User: The target is ribosome maturation factor RimP, from the Bacteroidota/Chlorobiota group.

Target sequence: MASDTSLDTRIERHARDVLGNDELFVVGISIRGQKGSRLIEIFVDGDQGVGVKDLARISRELAFILEAEDIVKGKYHLNVSTPGAERAFLLERQYQRHVGKKLDLLVVDEDGHISVEGENLGVTDGVLRVRTSSNESMEIPLERISKAQIILPW

Starting minibinder: GEYLAMFPYEASDGDEDEERFIGIYPDGGIVVSAPFLALFEDEDDLDELEEIVEAYIDNGEPTPEEFDEAARRLAERVDAKRRARRR

Predicted complex (target, then binder):
Amino acid sequence: MASDTSLDTRIERHARDVLGNDELFVVGISIRGQKGSRLIEIFVDGDQGVGVKDLARISRELAFILEAEDIVKGKYHLNVSTPGAERAFLLERQYQRHVGKKLDLLVVDEDGHISVEGENLGVTDGVLRVRTSSNESMEIPLERISKAQIILPW
Amino acid sequence: GEYLAMFPYEASDGDEDEERFIGIYPDGGIVVSAPFLALFEDEDDLDELEEIVEAYIDNGEPTPEEFDEAARRLAERVDAKRRARRR
């Protein structure tokens, strides 16, 4: 991890540069493998969603930059993604993007972690509102949420 | 979690170990490899890919086999066009 921090930072900066407007944002990046066999994954979301054509443009532009500046030494693979159910939320914008989705939350209290499930009603002033299965609202400060991810309907 | 559908594609003219795929998460999220996207040099072909993906996501349940078949046929047609240009 520490040995690749500079590479991570450069790639993330370039990914942000190719997004083209303020409505798309980098959720995160993943760089795995060693020199000559790296897998680079860029996770992107958008305030109005992200489509295949957005991913194609981002992929094309980022690949061009990586090759032109020889940023990644050796052979590598590049994937572009929107965040899936497996990737926990990292940014407040993700909660607002996914209002209406059911969430699985791990919430920190004094006794450890508790699990909360419910419909994402959005974030206001750093506080997430969630509607539970009993149709009651809960308010959870974002700082107490250790993990948030979308629950799949099936 | 697993992908709702996954479409790997191997181009017939490739000697390289390139992984070409598109995957769709159950929540409608998309993952695509750069080598797969590179097959689509024409915007019309990207438009068709987007239509196939949106129909699968929006209409609920075309079977995974029906999605795979549509995506495979498109990729094969696009690959054939790419190979023809190189001749």

Advisor: Every structure and outcome here is a computed prediction, not an experimental measurement.

User: What happens if the binder's Leu4 goes to Ala and Ile57 to Arg?

Advisor: The variant is predicted to be beneficial and becomes the incumbent. Position 4 has no steady target contact either way. Nor does Ile57, in helix 2, but the longer Arg hydrogen bonds to the backbone of target Val50. That may help, despite the like charge of target Arg97 nearby.

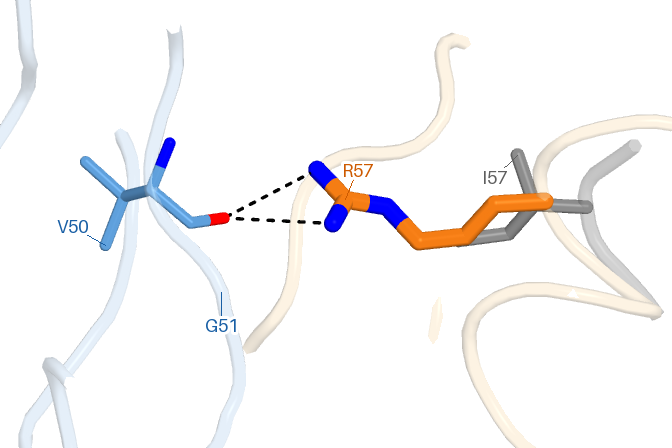
Binder Ile57 to Arg beside target Val50 and Gly51, with the old side chain gray, the new one orange and target residues blue. In every panel, a dashed line is a polar contact in that particular model; the text follows the consensus of the predictions, so the two can differ.

User: What about Val31 to Pro with Leu46 to Lys?

Advisor: It underperforms badly in silico. Pro31, in strand 3, loses Val's contact with target Ser81, while Lys46 trades target Ala56 for the like-charged Lys53. The binder shifts, breaking backbone bonds to target Leu78 and Thr82. Proline suits strands poorly, so either change could be responsible.

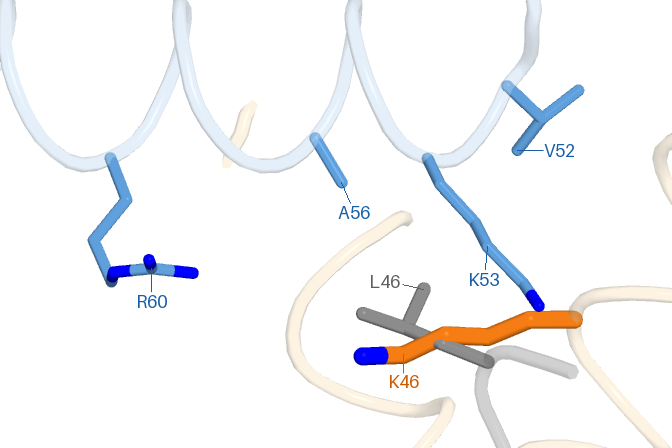
Binder Leu46 to Lys, with target Val52, Lys53, Ala56 and Arg60.

User: Ser33 to Tyr and Glu50 to Tyr?

Advisor: This pair is predicted to be strongly deleterious. Tyr33 meets target Asn79, and Tyr50 spreads from target Lys53 onto Val52 and Ala56. However, binder Phe21 loses Asn79, Leu46 loses Ala56, and Glu43 loses its salt bridge to Lys53. The rings seem to displace useful contacts.

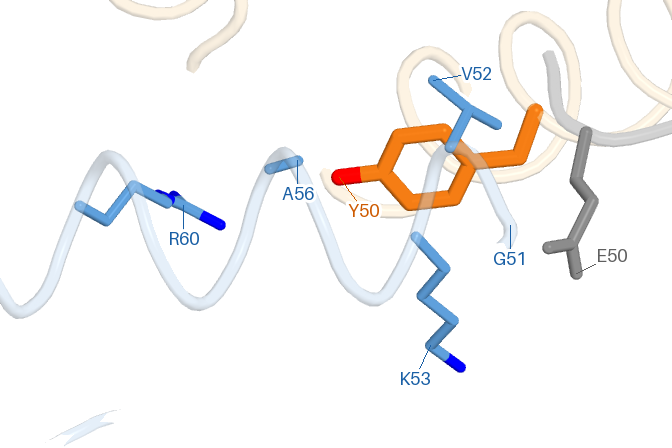
Binder Glu50 to Tyr, with target Val52, Lys53 and Ala56.

User: Suppose Ile30 goes to Thr and Arg57 back to Ile.

Advisor: The prediction is neutral, so the incumbent stays. Thr30 gives up the contact with target Leu55 but keeps the backbone bonds to target Thr82, suggesting that the backbone matters most here. Ile57 loses the bond to target Val50, which is either dispensable or compensated for.

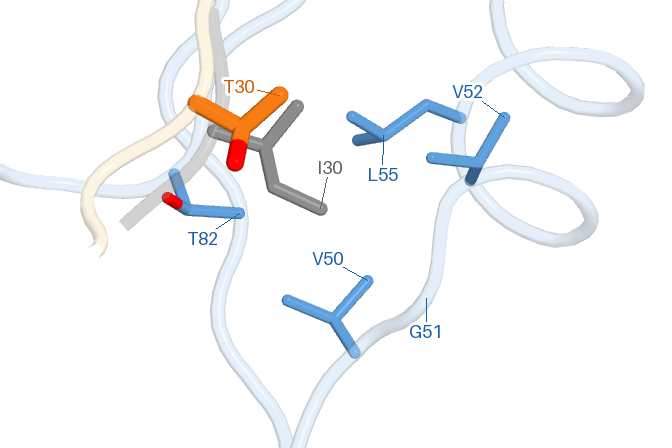
Binder Ile30 to Thr, with target Val52, Leu55 and Thr82.

User: How do Ala34 to Phe and Glu54 to Arg fare?

Advisor: They underperform in silico. Phe34, in helix 1, keeps Ala's hold on target Leu78 and adds Ser59, Arg60 and Ala63. Arg54 loses Glu's faint touch on target Gly51, and binder Arg57 releases target Val50. A wider footprint does not guarantee a better design.

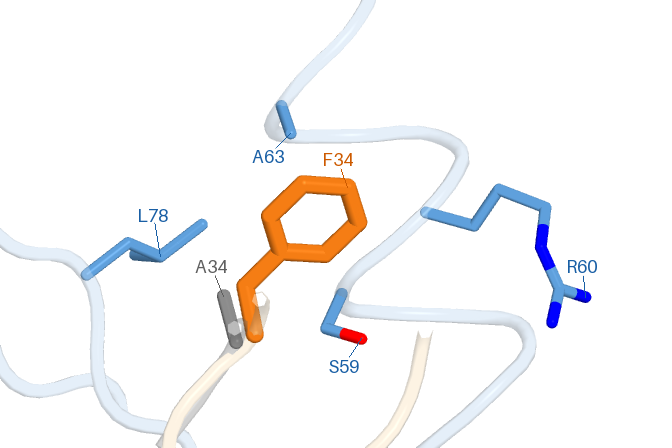
Binder Ala34 to Phe, with target Ser59, Arg60, Ala63 and Leu78.

User: And Leu37 to Tyr with Arg57 to Asp?

Advisor: The predicted effect is severely deleterious, and the binder cannot be placed reliably. In the incumbent, Leu37 rests against target Ala56, where a large ring with a hydroxyl may fit poorly. Asp57 also reverses a charge, so the cause is unresolved.

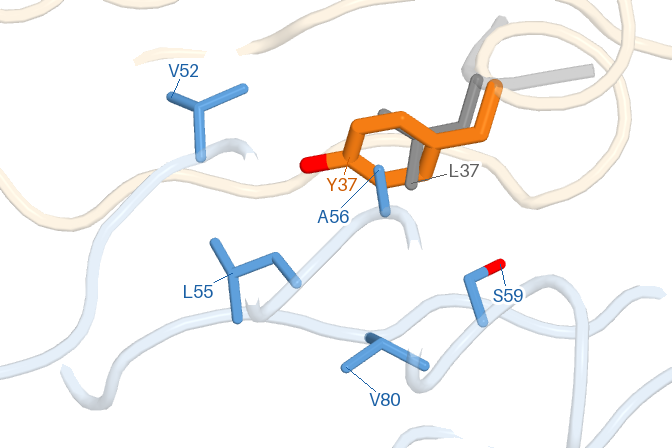
Binder Leu37 to Tyr, with target Leu55, Ala56 and Ser59.

User: What do Glu43 to Trp and Glu50 to Arg do?

Advisor: This variant underperforms by a wide margin in silico, with no trustworthy binding arrangement. Both helix 2 glutamates meet target Lys53 in the incumbent, Glu43 through a salt bridge. Removing their negative charges and adding a positive one plausibly spoils that match.

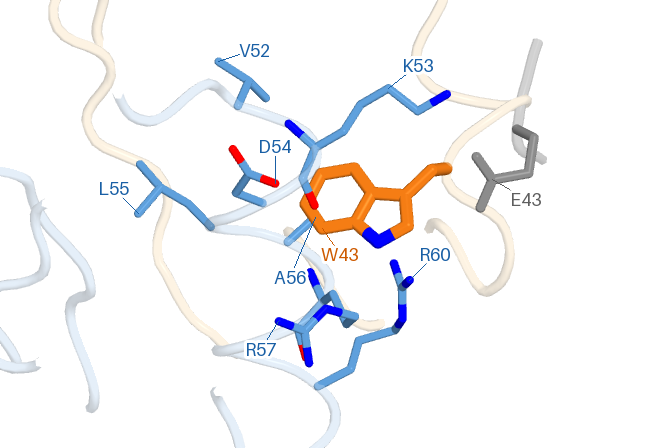
Binder Glu43 to Trp, overlaid on the earlier design's pose, near target Lys53, Ala56 and Arg57.

User: Val32 to Ile plus Leu37 to Met?

Advisor: Together they are predicted to be deleterious. Ile32 keeps the backbone bond to target Val80 and the contact with Leu55, and adds Val52. Met37 meets target Ala56 just as Leu does. These contacts do not explain the decline.

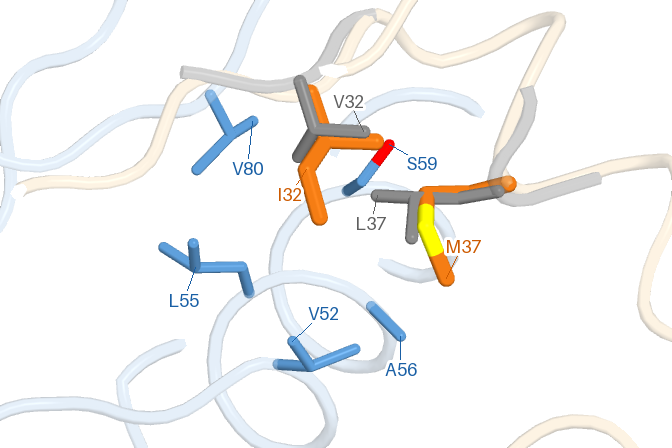
Binder Val32 to Ile and Leu37 to Met, with target Val52, Leu55, Ala56 and Val80.

User: What comes of Phe40 to Glu and Leu46 to Gly?

Advisor: The variant falls far below the incumbent in silico, and its position on the target is uncertain. Phe40, in a loop, only grazes target Arg60, while Leu46 covers target Ala56. Glycine removes that cover and may weaken helix 2, and losing Phe could disturb the binder's fold.

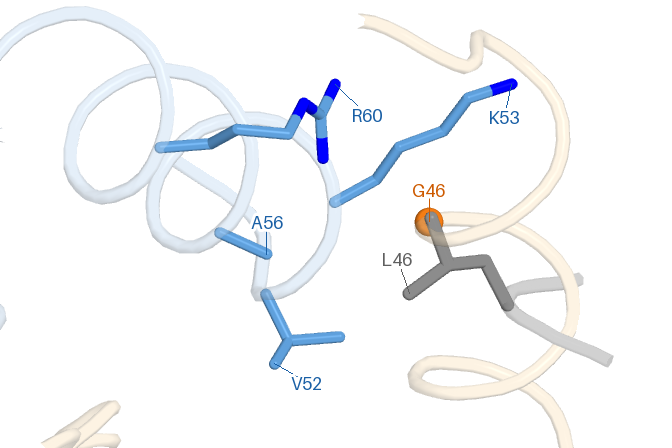
Binder Leu46 to Gly, with target Val52, Lys53, Ala56 and Arg60.

User: How about Tyr25 to Arg and Ile30 to Val?

Advisor: This one outperforms in silico and is the new incumbent. In strand 2, Arg25 replaces Tyr's contact with target Gly84 with a salt bridge to target Glu41. Val30 loses target Leu55 but stays bonded to Thr82, and binder Asp27 gains hydrogen bonds to target Ala85. The new polar contacts may outweigh the lost packing, though neither change is isolated.

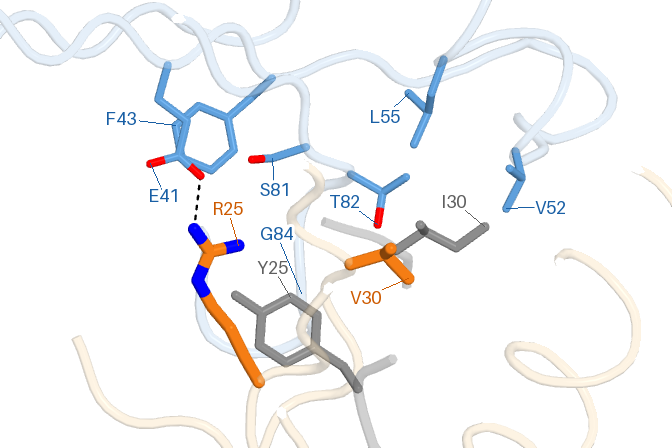
Binder Tyr25 to Arg and Ile30 to Val, with target Glu41, Leu55, Thr82 and Gly84.

User: Asp17 to Leu with Phe67 to Leu?

Advisor: The prediction is heavily deleterious. Leu17 cannot make the salt bridge that the loop's Asp forms with target Lys75. Position 67, in helix 3, has no steady target contact before or after, so any cost there probably comes through the binder's fold.

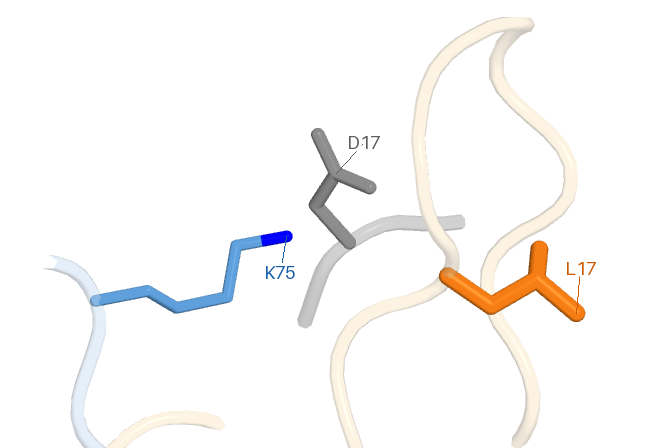
Binder Asp17 to Leu, with target Lys75.

User: What if Ala34 goes to Glu and Leu46 to Ile?

Advisor: The pair underperforms in silico. Glu34 keeps target Leu78 and reaches Ser59 and Ala63, bringing a charge to a largely nonpolar spot. Ile46 retains target Lys53 but loses Ala56, and binder Asp17 loses its salt bridge. Any of these could contribute.

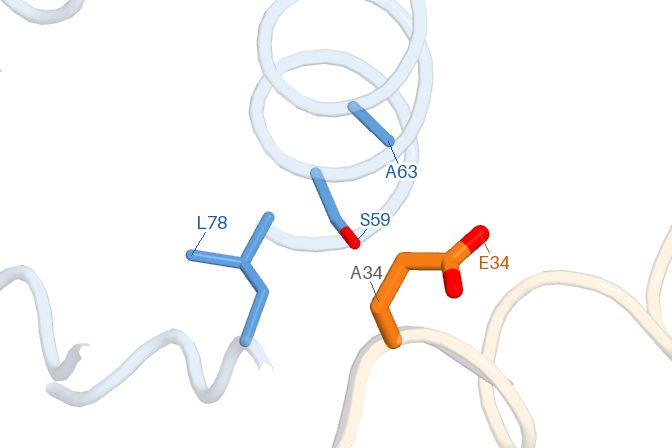
Binder Ala34 to Glu, with target Ser59, Ala63 and Leu78.

User: And Pro26 to Arg with Glu50 to Gln?

Advisor: The variant is predicted to be beneficial and takes over as incumbent. Where Pro only brushes target Leu152, the backbone of Arg26 hydrogen bonds to target Trp154. Gln50 preserves Glu's contacts with target Gly51 and Val52, including the bond to the Val52 backbone. Binder Asp27 loses some hydrogen bonding, and which change brings the gain is unclear.

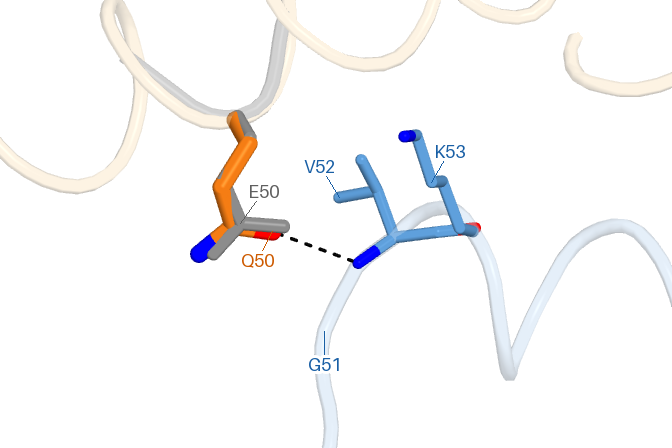
Binder Glu50 to Gln, with target Gly51, Val52 and Lys53.

User: What about Gly29 to Ala and Leu37 to Phe?

Advisor: They are predicted to be deleterious. Ala29, like Gly, only skims target Thr82 through Gly84. Phe37 extends beyond target Leu55 and Ala56 to Val52, Ser59 and Val80, while binder Arg25 loses a bond to the target Thr82 backbone. The added bulk may nudge the interface.

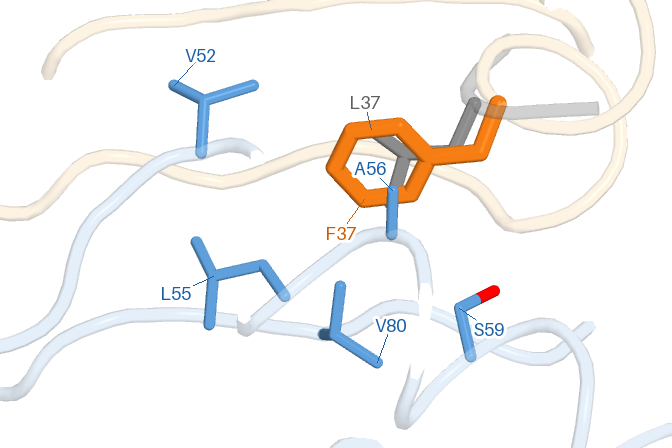
Binder Leu37 to Phe, with target Val52, Leu55, Ala56, Ser59 and Val80.

User: Asp27 to Tyr and Gly28 to Thr?

Advisor: This variant underperforms sharply in silico. Tyr27 lies against target Ala85, Leu152 and Trp154 but lacks Asp's backbone bond to Ala85. Thr28 touches the target only lightly, as Gly does, and binder Arg25 and Arg26 lose their bonds to target Thr82 and Trp154. This turn may need the shape that Asp and Gly allow.

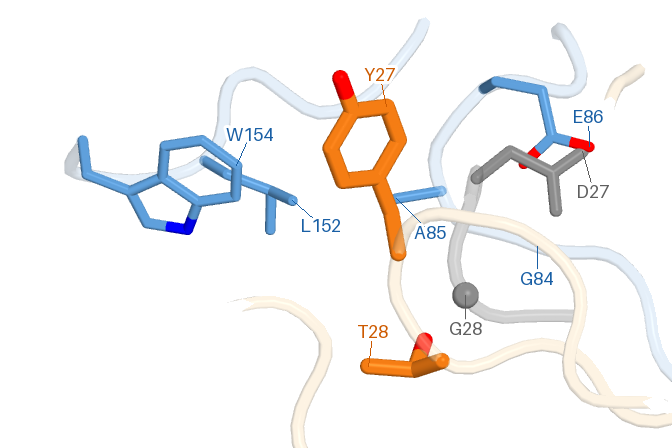
Binder Asp27 to Tyr and Gly28 to Thr, with target Gly84, Ala85, Glu86, Leu152 and Trp154.

User: How does Leu37 to Phe do with Tyr56 to Leu?

Advisor: A strongly deleterious effect is predicted. Phe37 adds target Ser59 to Leu55 and Ala56, and binder Arg25 and Arg26 again lose their bonds. Position 56, in binder helix 2, has no steady target contact either way, so Tyr may support the fold.

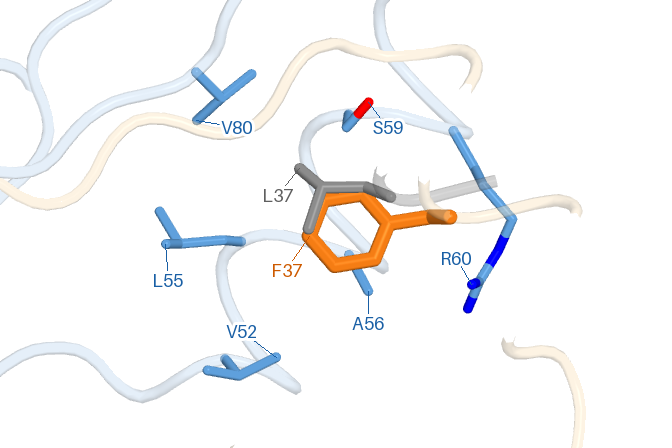
Binder Leu37 to Phe, with target Leu55, Ala56, Ser59 and Arg60.

User: And Leu37 to Phe with Glu19 to Pro?

Advisor: This is predicted to be neutral, leaving the incumbent in place. Pro19 meets target His77 as the loop's Glu does. Phe37 again adds target Ser59, and the same arginine bonds go, while binder Asp27 gains bonds to target Ala85 and Glu86. Phe can thus be tolerated, which points toward Tyr56 to Leu as the previous variant's larger problem.

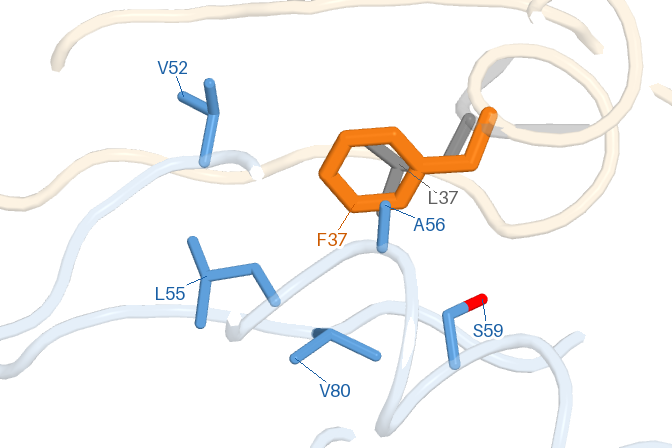
Binder Leu37 to Phe, with target Leu55, Ala56 and Ser59.

User: Glu19 to Pro with Gly29 to Ala?

Advisor: The predicted effect is neutral, and the changes are not kept. Pro19 retains target His77, and Ala29 adds a faint touch on target Ser81. New hydrogen bonds from binder Asp27 and Val30 may offset those that Arg25 and Arg26 lose.

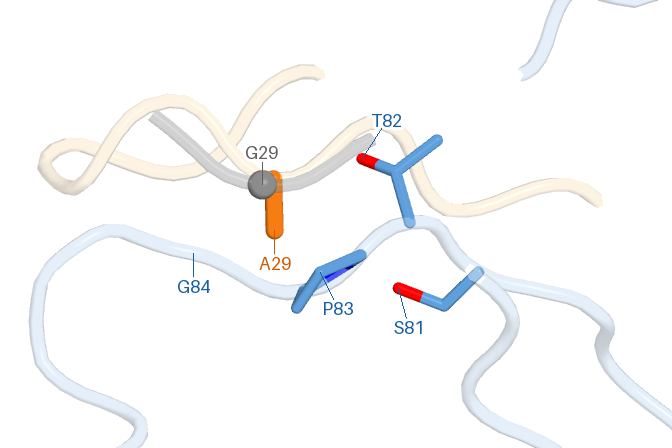
Binder Gly29 to Ala, with target Ser81, Thr82, Pro83 and Gly84.

User: Which design is best overall, and what does this target want?

Advisor: The incumbent far outperforms the start in silico, with a confidently predicted interface. It carries Leu4 to Ala, Tyr25 to Arg, Pro26 to Arg, Ile30 to Val, Glu50 to Gln and Ile57 to Arg.

Final sequence: GEYAAMFPYEASDGDEDEERFIGIRRDGGVVVSAPFLALFEDEDDLDELQEIVEAYRDNGEPTPEEFDEAARRLAERVDAKRRARRR

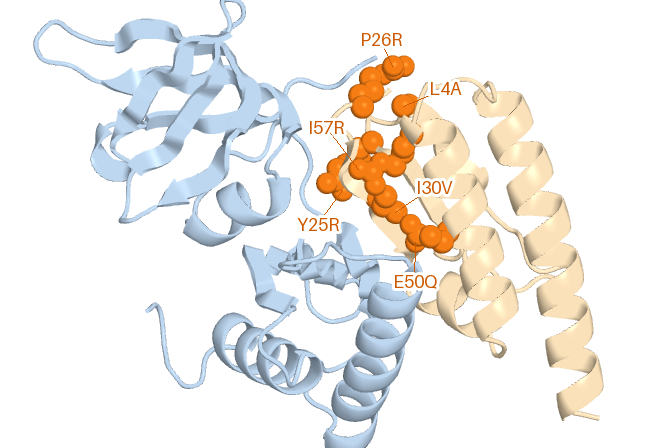
The final complex, with the target pale blue, the binder pale orange and side chains that differ from the start as orange spheres.

The predictions favor backbone pairing along the target's strand, with binder Val30, Val32 and Ala34 bonded to target Thr82, Val80 and Leu78. Modest side chains suit these positions. Just before them, the favored loop has Arg25 and Arg26 reaching target Thr82 and Trp154, followed by Asp27, bonded to target Ala85, and Gly28.

Against the target's helix, they favor leucines at binder positions 37 and 46 to cover target Ala56, and Leu49 and Gln50 against target Val52. The acidic binder residues Glu43 and Asp47 pair with target Lys53.

Because changes come in pairs, the cautions are inferences. The predictions disfavor proline in strand 3, new positive charge near target Lys53, larger residues at binder position 34, and tyrosine at 27, 37 or 50. They also argue for keeping binder Tyr56 and Phe67, which may support the fold without steadily touching the target.